An antibody Fv against the copper chaperone PCu(A)C

The surface this antibody covers on PCu(A)C, a copper chaperone from Thalassotalea, is a patch of beta strands and bordering loops, with a mix of aromatic, polar and acidic side chains. Every structure and binding effect here is computed rather than measured.

Target sequence: MKKILSLAFALFTFDIAAHHLIIEQPYAKETIPGSKVNSAYMVINNHSDKSLKLLSVTSPISDRIELHEHTFVDQMMKMQQVDAITIEAGDYVALQPHGYHLMIFKPKQALKAGKEIELSLYFDDGSTATIKVPVVGLSKKSNP

Starting design: VH: EVQLVESGGGLIQPGGSLRLSCAASGFTLSSYYMSWVRQAPGKGLEWVSVIDSGGDTYYADSVKGRFTISRDNSKNTLYLQMSSLRAEDTAVYYCARGGRRIFEYWGQGTMVTVSS VL: DIQMTQSPFTLSASVGDRVTITCRASQSFFINVNWYQQKPGKAPKLLIYANRILVSGVPSRFSGSESGTDFTLTISSLQPEDFATYYCQQRYKSKTTFGQGTKVEIK

Modelled complex:
Amino acid sequence: MKKILSLAFALFTFDIAAHHLIIEQPYAKETIPGSKVNSAYMVINNHSDKSLKLLSVTSPISDRIELHEHTFVDQMMKMQQVDAITIEAGDYVALQPHGYHLMIFKPKQALKAGKEIELSLYFDDGSTATIKVPVVGLSKKSNP
Amino acid sequence: EVQLVESGGGLIQPGGSLRLSCAASGFTLSSYYMSWVRQAPGKGLEWVSVIDSGGDTYYADSVKGRFTISRDNSKNTLYLQMSSLRAEDTAVYYCARGGRRIFEYWGQGTMVTVSS
Amino acid sequence: DIQMTQSPFTLSASVGDRVTITCRASQSFFINVNWYQQKPGKAPKLLIYANRILVSGVPSRFSGSESGTDFTLTISSLQPEDFATYYCQQRYKSKTTFGQGTKVEIK
């Protein structure tokens, strides 16, 4: 009789993980001549009932991708790396110019408008989202 | 499936107290940011208060010190305790899920009238 | 606190018209704007979040855009069911602010 309870407990931990995380409007800016850094942006919408943290991002295009945040201090933009980006249950976070964003260091080849790169996003619950990210030209304007 | 049902509205004299309730079904209330938003007759929407998933609370300046948001997780119910009520607190009060950035689910509202 | 100034307050339009509603933020940085539709006696309904992203099931005649501190909701061809009041909304830190609303009325 006691064996049945142990088996039922194990089954609950794996079969109910349904994700309603949606990544909207991803893009990366093309490489600025002379620069070794690119940026990427998106909106992450968490439709689930669990808070999620984006912990890391990888790509075939770069060995180093970091999570960054811009803040405003005395009319100056200050940029700093962050360990995670939290997306609360039923909420969204925008990775955007002058906010949270991805920094892609030393891409193995220049990012060209009209091409795509691949990003793999790793979350604190062990889930992964792999997305195709279009590269857009430098003349694209964005709001702060 | 997701439903929010407010109750506890009514007529109250200035200086009085009233407690609003919002019964939630179809989701676990404590997993989400939960807000109260009000609308005076013929006027626009005004955010009142939010309780986050960790239990921290935040208030609009117009109600801070007079209103208290709380929840009872065993009843899956959100509360707004209102004290020192004023005529300008007269409004329909909505319960809404996702009060940090978006309000995707709303209740039907409950009317509070503060009048002598 | 960030103020949201919505214009126009009232707009008269006919079915088929292109309608533009603007919400101006008092601060230029870190603003994401959501848009809601509200019909008389009903709770608001979310249409657009994060400036431009349509909620699933919202008709494609609705669109959002942003430029500096100006955030715009556009209805490309107004339909009879679109006569309602529209609100912009933002959250910065722990506080939420709504615009004053724009009532779209039949001409």

Numbering runs sequentially along each chain. Antibody residues are marked heavy or light, and unmarked residues belong to the target. Each step mutates the best design so far, the incumbent, and is compared with it.

1. Problem: Light Asn32 touches Tyr92 and hydrogen-bonds to Gln96, framework light Tyr49 hydrogen-bonds to Asn45 and lies against Tyr92, and light Ile53 rests on Glu24, Gln25 and Val43. Does predicted binding survive light Asn32Thr/Tyr49Trp/Ile53Trp intact? Solution: No, it weakens sharply, and the starting design stays. No reliable bound arrangement emerges. Two tryptophans may crowd the strands, though neither is tested alone.

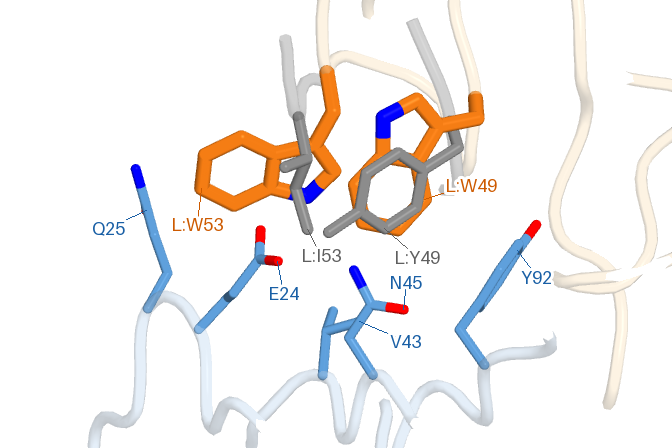
Light Tyr49Trp/Ile53Trp near Glu24, Gln25, Val43, Asn45 and Tyr92, with old side chains gray, new ones orange and target residues blue. Each close-up shows one of several predicted models, with close polar atoms joined by dashes; the text follows the consensus of the predictions, so the two can differ.

2. Problem: Light Asn32 and light Ile53 have the contacts just described, while light Arg91 in CDR-L3 has no lasting ones. Is light Asn32Thr/Ile53Val/Arg91His deleterious to predicted binding? Solution: No, it is advantageous, and this becomes the incumbent. Light Thr32 hydrogen-bonds to Tyr92 instead of Gln96, light Val53 keeps Glu24 and Val43, and light His91 stays off the target. The short hydroxyl side chain may suit Tyr92, but the three mutations share the credit.

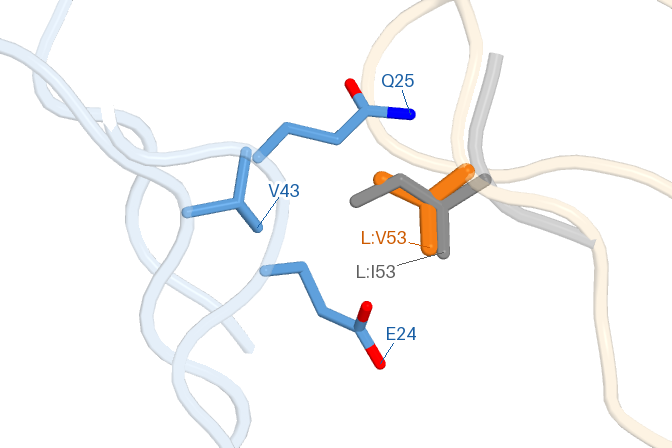
Light Ile53Val beside Glu24, Gln25 and Val43.

3. Problem: In CDR-H3, heavy Arg100 hydrogen-bonds through its backbone to Asp91, and heavy Phe103 makes no steady contact. True or false: heavy Arg100Gln/Phe103Ile changes predicted binding very little. Solution: False; it improves, and both mutations are carried forward. Heavy Gln100 only grazes Glu88 and Asp91, and heavy Ile103 remains uninvolved. Heavy Arg101 trades its Asp91 salt bridge for contact with Val93, and the heavy Ile102 backbone bonds to Asp91, suggesting that the loop settles differently.

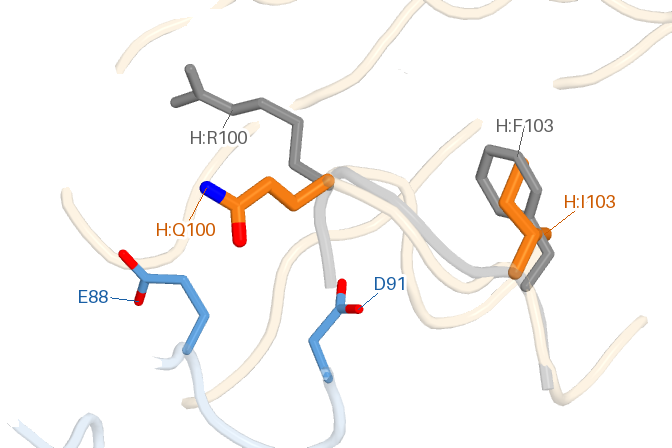
Heavy Arg100Gln/Phe103Ile with Glu88 and Asp91.

4. Problem: Heavy Tyr32 in CDR-H1 covers Asp49, Ala89 and Gly90. Light Phe30 in CDR-L1 touches His70, Gly99 and Tyr100 and shares a backbone hydrogen bond with His98. Would we regret ordering heavy Tyr32Phe with light Phe30Gly? Solution: Not really; predicted binding is about the same, and the incumbent stays. Heavy Phe32 keeps all three contacts, and light Gly30 keeps the backbone bond. Both the heavy-chain hydroxyl and the light-chain ring appear dispensable.

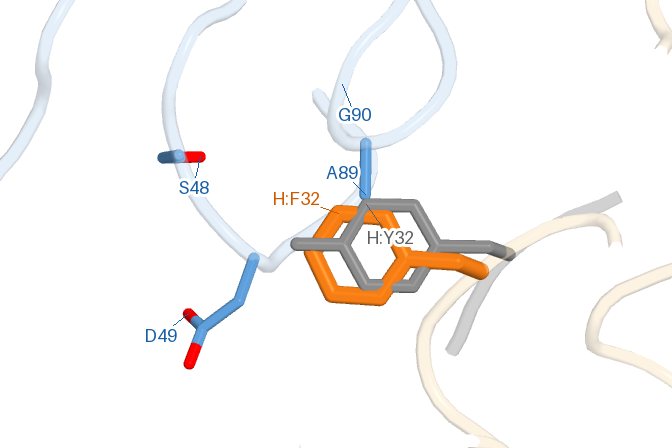
Heavy Tyr32Phe near Ser48, Asp49, Ala89 and Gly90.

5. Problem: Heavy Tyr32 lies over Asp49, Ala89 and Gly90, and light Asn34 hydrogen-bonds to Tyr92. Does modelled binding survive heavy Tyr32Gly with light Asn34Lys intact? Solution: No, it weakens greatly, and both are discarded. Heavy Gly32 scarcely reaches Ala89, and light Lys34 touches Tyr92 without the hydrogen bond. Losing either the ring or that bond could be responsible.

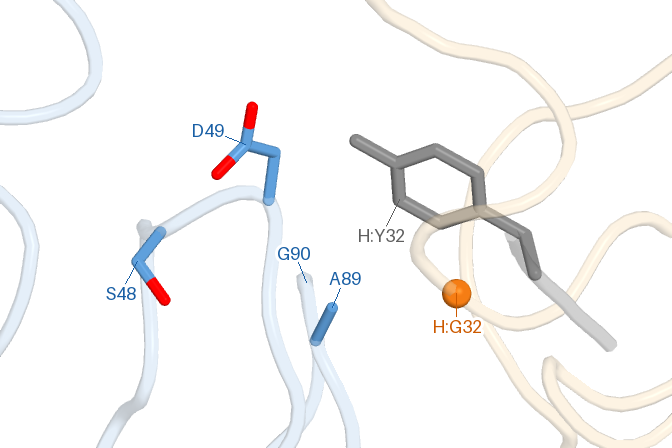
Heavy Tyr32Gly near Ser48, Asp49, Ala89 and Gly90.

6. Problem: Light Thr32 hydrogen-bonds to Tyr92, while light Tyr49 contacts both Tyr92 and Asn45. Is light Thr32Tyr/Tyr49Asn deleterious to predicted binding? Solution: Yes, severely, so the incumbent holds. The complex cannot be modelled with confidence. Enlarging one neighbor of Tyr92 while shrinking another plausibly spoils the fit around its ring.

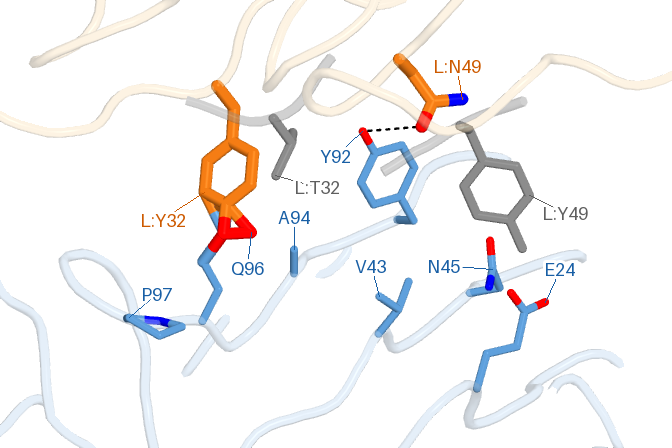
Light Thr32Tyr/Tyr49Asn with Val43, Asn45, Tyr92 and Gln96.

7. Problem: Heavy Tyr32 covers Asp49, Ala89 and Gly90, the light Ile31 backbone bonds to Gln96, and light Val53 now touches Glu24 and Gln25. True or false: heavy Tyr32Trp with light Ile31Leu/Val53Ala changes predicted binding very little. Solution: False; it deteriorates badly, and nothing is kept. Heavy Trp32 retains its contacts, but light Leu31 only brushes Gln96, light Ala53 loses Gln25, and the heavy Ile102 bond to Asp91 disappears. Several small losses may add up.

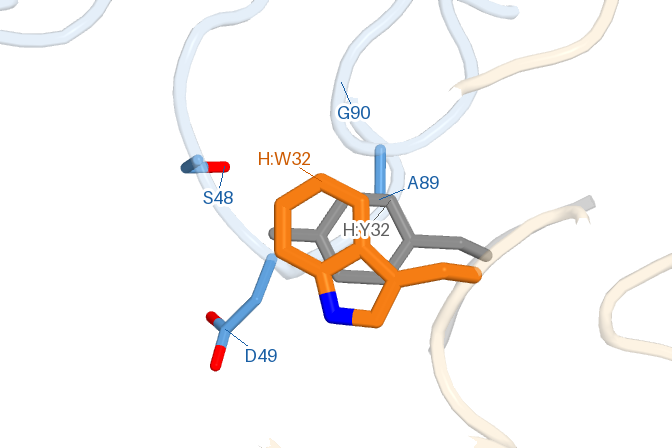
Heavy Tyr32Trp near Ser48, Asp49, Ala89 and Gly90.

8. Problem: Heavy Arg101 lies along Tyr92 and Val93, bonding to the Tyr92 backbone and, through its own backbone, to Asp91. Light Tyr92 has no stable contact. Would we regret ordering heavy Arg101Leu with light Tyr92Asn? Solution: Probably; predicted binding gets worse, and the incumbent remains. Heavy Leu101 keeps the Asp91 bond but loses Val93 and the bond to Tyr92, likely because leucine is shorter and nonpolar. Light Asn92 stays clear of the target.

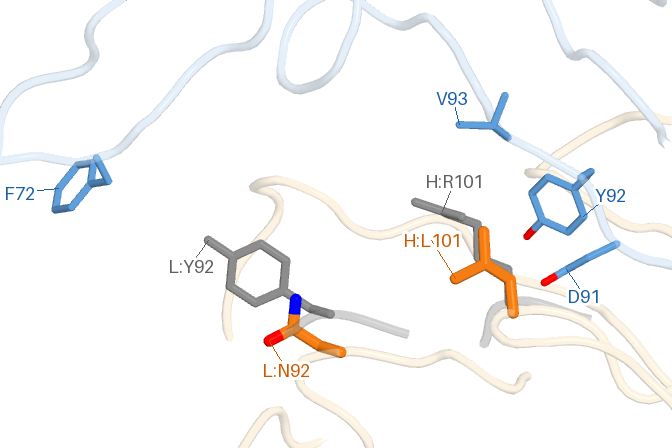
Heavy Arg101Leu and light Tyr92Asn with Phe72, Asp91, Tyr92 and Val93.

9. Problem: Heavy Arg101 spans Asp91 to Val93, light Tyr49 bridges Asn45 and Tyr92, and light Arg52 in CDR-L2 touches Gln25. Does predicted binding survive heavy Arg101Val with light Tyr49Arg/Arg52Asn intact? Solution: No, it falls steeply, and all three are dropped. No trustworthy complex emerges, perhaps because Tyr92 loses a partner from each chain at once.

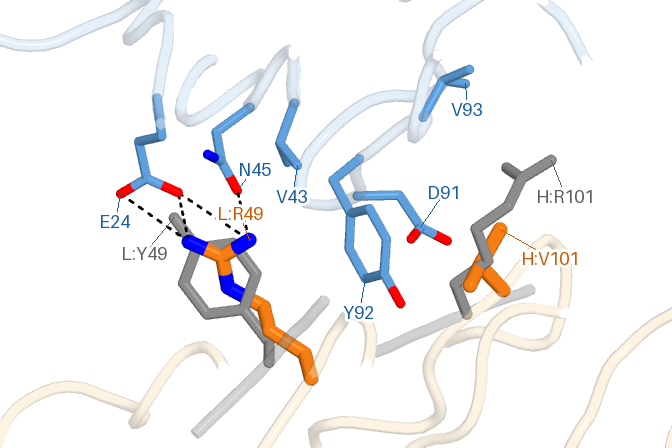
Light Tyr49Arg and heavy Arg101Val with Asn45, Asp91, Tyr92 and Val93.

10. Problem: Heavy Ser53 in CDR-H2 just reaches Glu88, and light Arg52 leans on Gln25. Is heavy Ser53Asn with light Arg52Leu deleterious to predicted binding? Solution: No, it is roughly neutral, and the incumbent stays. Heavy Asn53 gains a hydrogen bond to Glu88, and light Leu52 still touches Gln25. A bond at the rim competes with water, which may explain the lack of benefit.

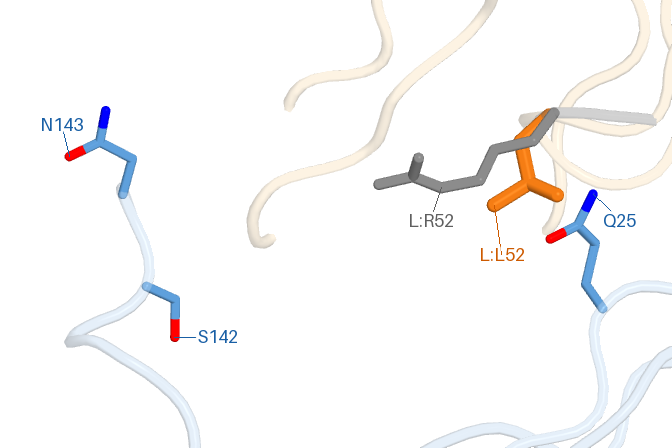
Light Arg52Leu near Gln25, Ser142 and Asn143.

11. Problem: Heavy Ser31 touches Asp49, heavy Ser53 grazes Glu88, and light Val53 meets Glu24 and Gln25. True or false: heavy Ser31Asn/Ser53Thr with light Val53Ile changes predicted binding very little. Solution: True, so the incumbent is retained. Heavy Asn31 bonds to the Asp49 backbone, heavy Thr53 hardly meets Glu88, and light Ile53 adds Val43. These edge positions seem to tolerate conservative changes.

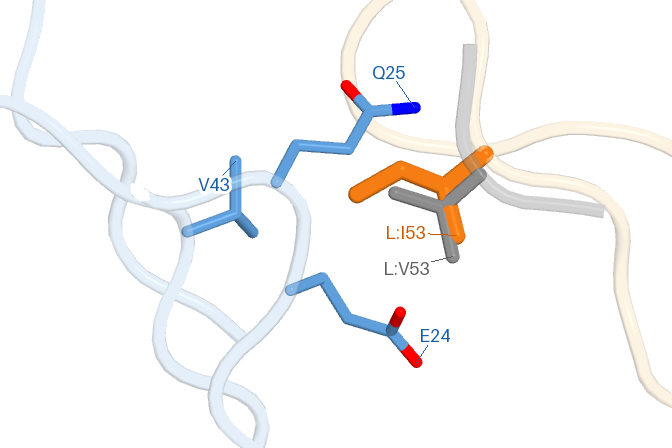
Light Val53Ile beside Glu24, Gln25 and Val43.

12. Problem: Heavy Tyr32 rests on Asp49, Ala89 and Gly90, and light Ser28 skims Gln96 and His98. Would we regret ordering heavy Tyr32Leu with light Ser28Glu? Solution: Probably; predicted binding gets much worse, and neither is kept. Heavy Leu32 holds only Ala89, light Glu28 makes no steady contact, and light Phe30 loses its His98 bond. A flat ring probably covers the loops better than leucine, though the added charge may also matter.

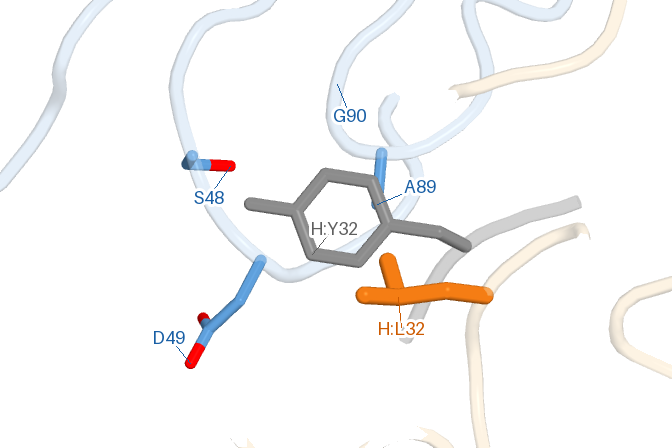
Heavy Tyr32Leu near Ser48, Asp49, Ala89 and Gly90.

13. Problem: Heavy Arg101 and heavy Ile102 both bond to Asp91 and touch Tyr92, the former also reaching Val93, while light Ile31 bonds to Gln96. Does predicted binding survive heavy Arg101Asn/Ile102Val with light Ile31Leu intact? Solution: No, it weakens markedly, and the incumbent stands. All three keep their hydrogen bonds, but heavy Asn101 misses Val93, and light Phe29 and light Phe30 lose contacts with His98. Poorer packing is a possible cause.

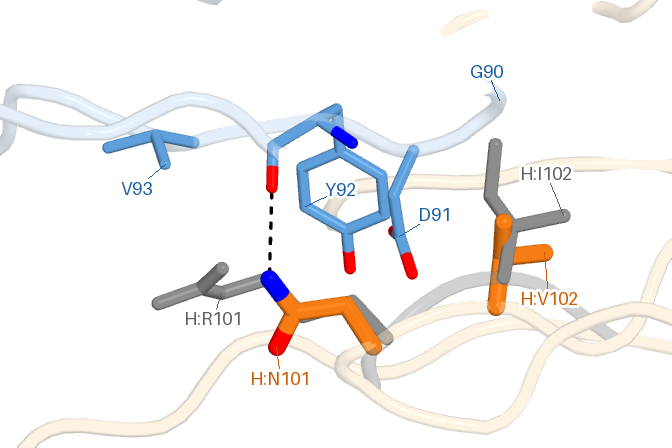
Heavy Arg101Asn/Ile102Val along Gly90, Asp91, Tyr92 and Val93.

14. Problem: Heavy Ile102 touches Tyr92 and bonds through its backbone to Asp91, and light Arg52 contacts Gln25. Is heavy Ile102Phe with light Arg52Tyr deleterious to predicted binding? Solution: Yes, and both are set aside. Light Tyr52 adds Asn143, but heavy Phe102 loses the Asp91 bond and heavy Arg101 leaves Val93. The larger ring may shift CDR-H3, at a cost that new bonds nearby do not repay.

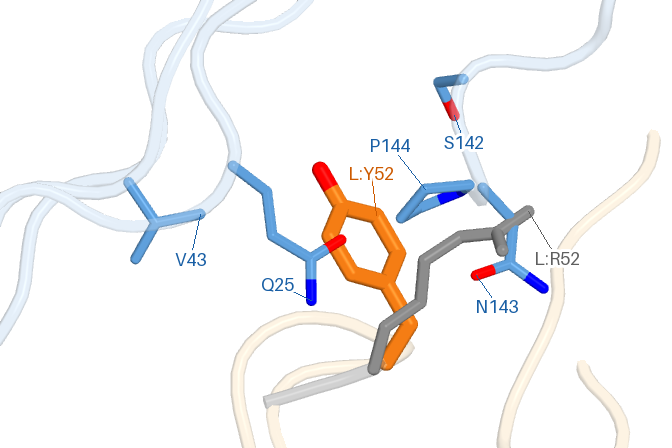
Light Arg52Tyr near Gln25, Val43 and Asn143.

The best design is that of step 3, combining light Asn32Thr/Ile53Val/Arg91His with heavy Arg100Gln/Phe103Ile. It is confidently modelled and predicted to bind far better than the start.

Final design: VH: EVQLVESGGGLIQPGGSLRLSCAASGFTLSSYYMSWVRQAPGKGLEWVSVIDSGGDTYYADSVKGRFTISRDNSKNTLYLQMSSLRAEDTAVYYCARGGQRIIEYWGQGTMVTVSS VL: DIQMTQSPFTLSASVGDRVTITCRASQSFFITVNWYQQKPGKAPKLLIYANRVLVSGVPSRFSGSESGTDFTLTISSLQPEDFATYYCQQHYKSKTTFGQGTKVEIK

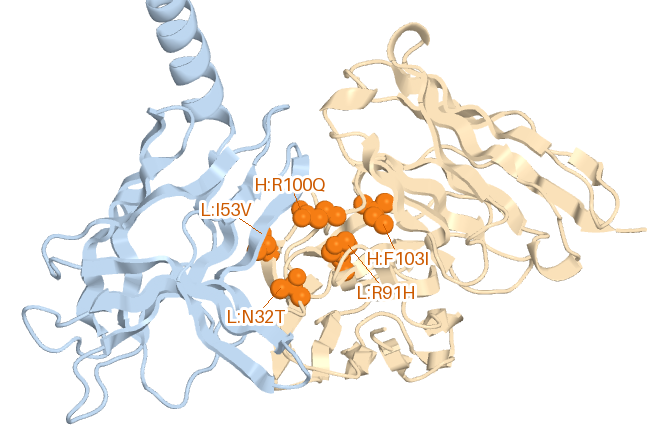
The final complex, target pale blue and binder pale orange, with side chains that differ from the start as orange spheres.

What does this target want? Since mutations always come in groups, single-position preferences are inferences. The predictions favor enclosing Tyr92 with small polar residues at light Thr32 and light Asn34, an aromatic at light Tyr49 that also bonds to Asn45, and an aliphatic at heavy Ile102. They favor the long heavy Arg101 along Asp91 to Val93, tyrosine or phenylalanine at heavy 32 over Asp49, Ala89 and Gly90, and valine or isoleucine at light 53. Backbone bonds from light Phe30 and light Ile31 secure His98 and Gln96.

Extra hydrogen bonds at the rim bring no clear predicted gain. The models argue against replacing light Tyr49, shortening heavy Arg101, putting leucine at light 31, adding bulk around Tyr92, or using glycine, leucine or tryptophan at heavy 32.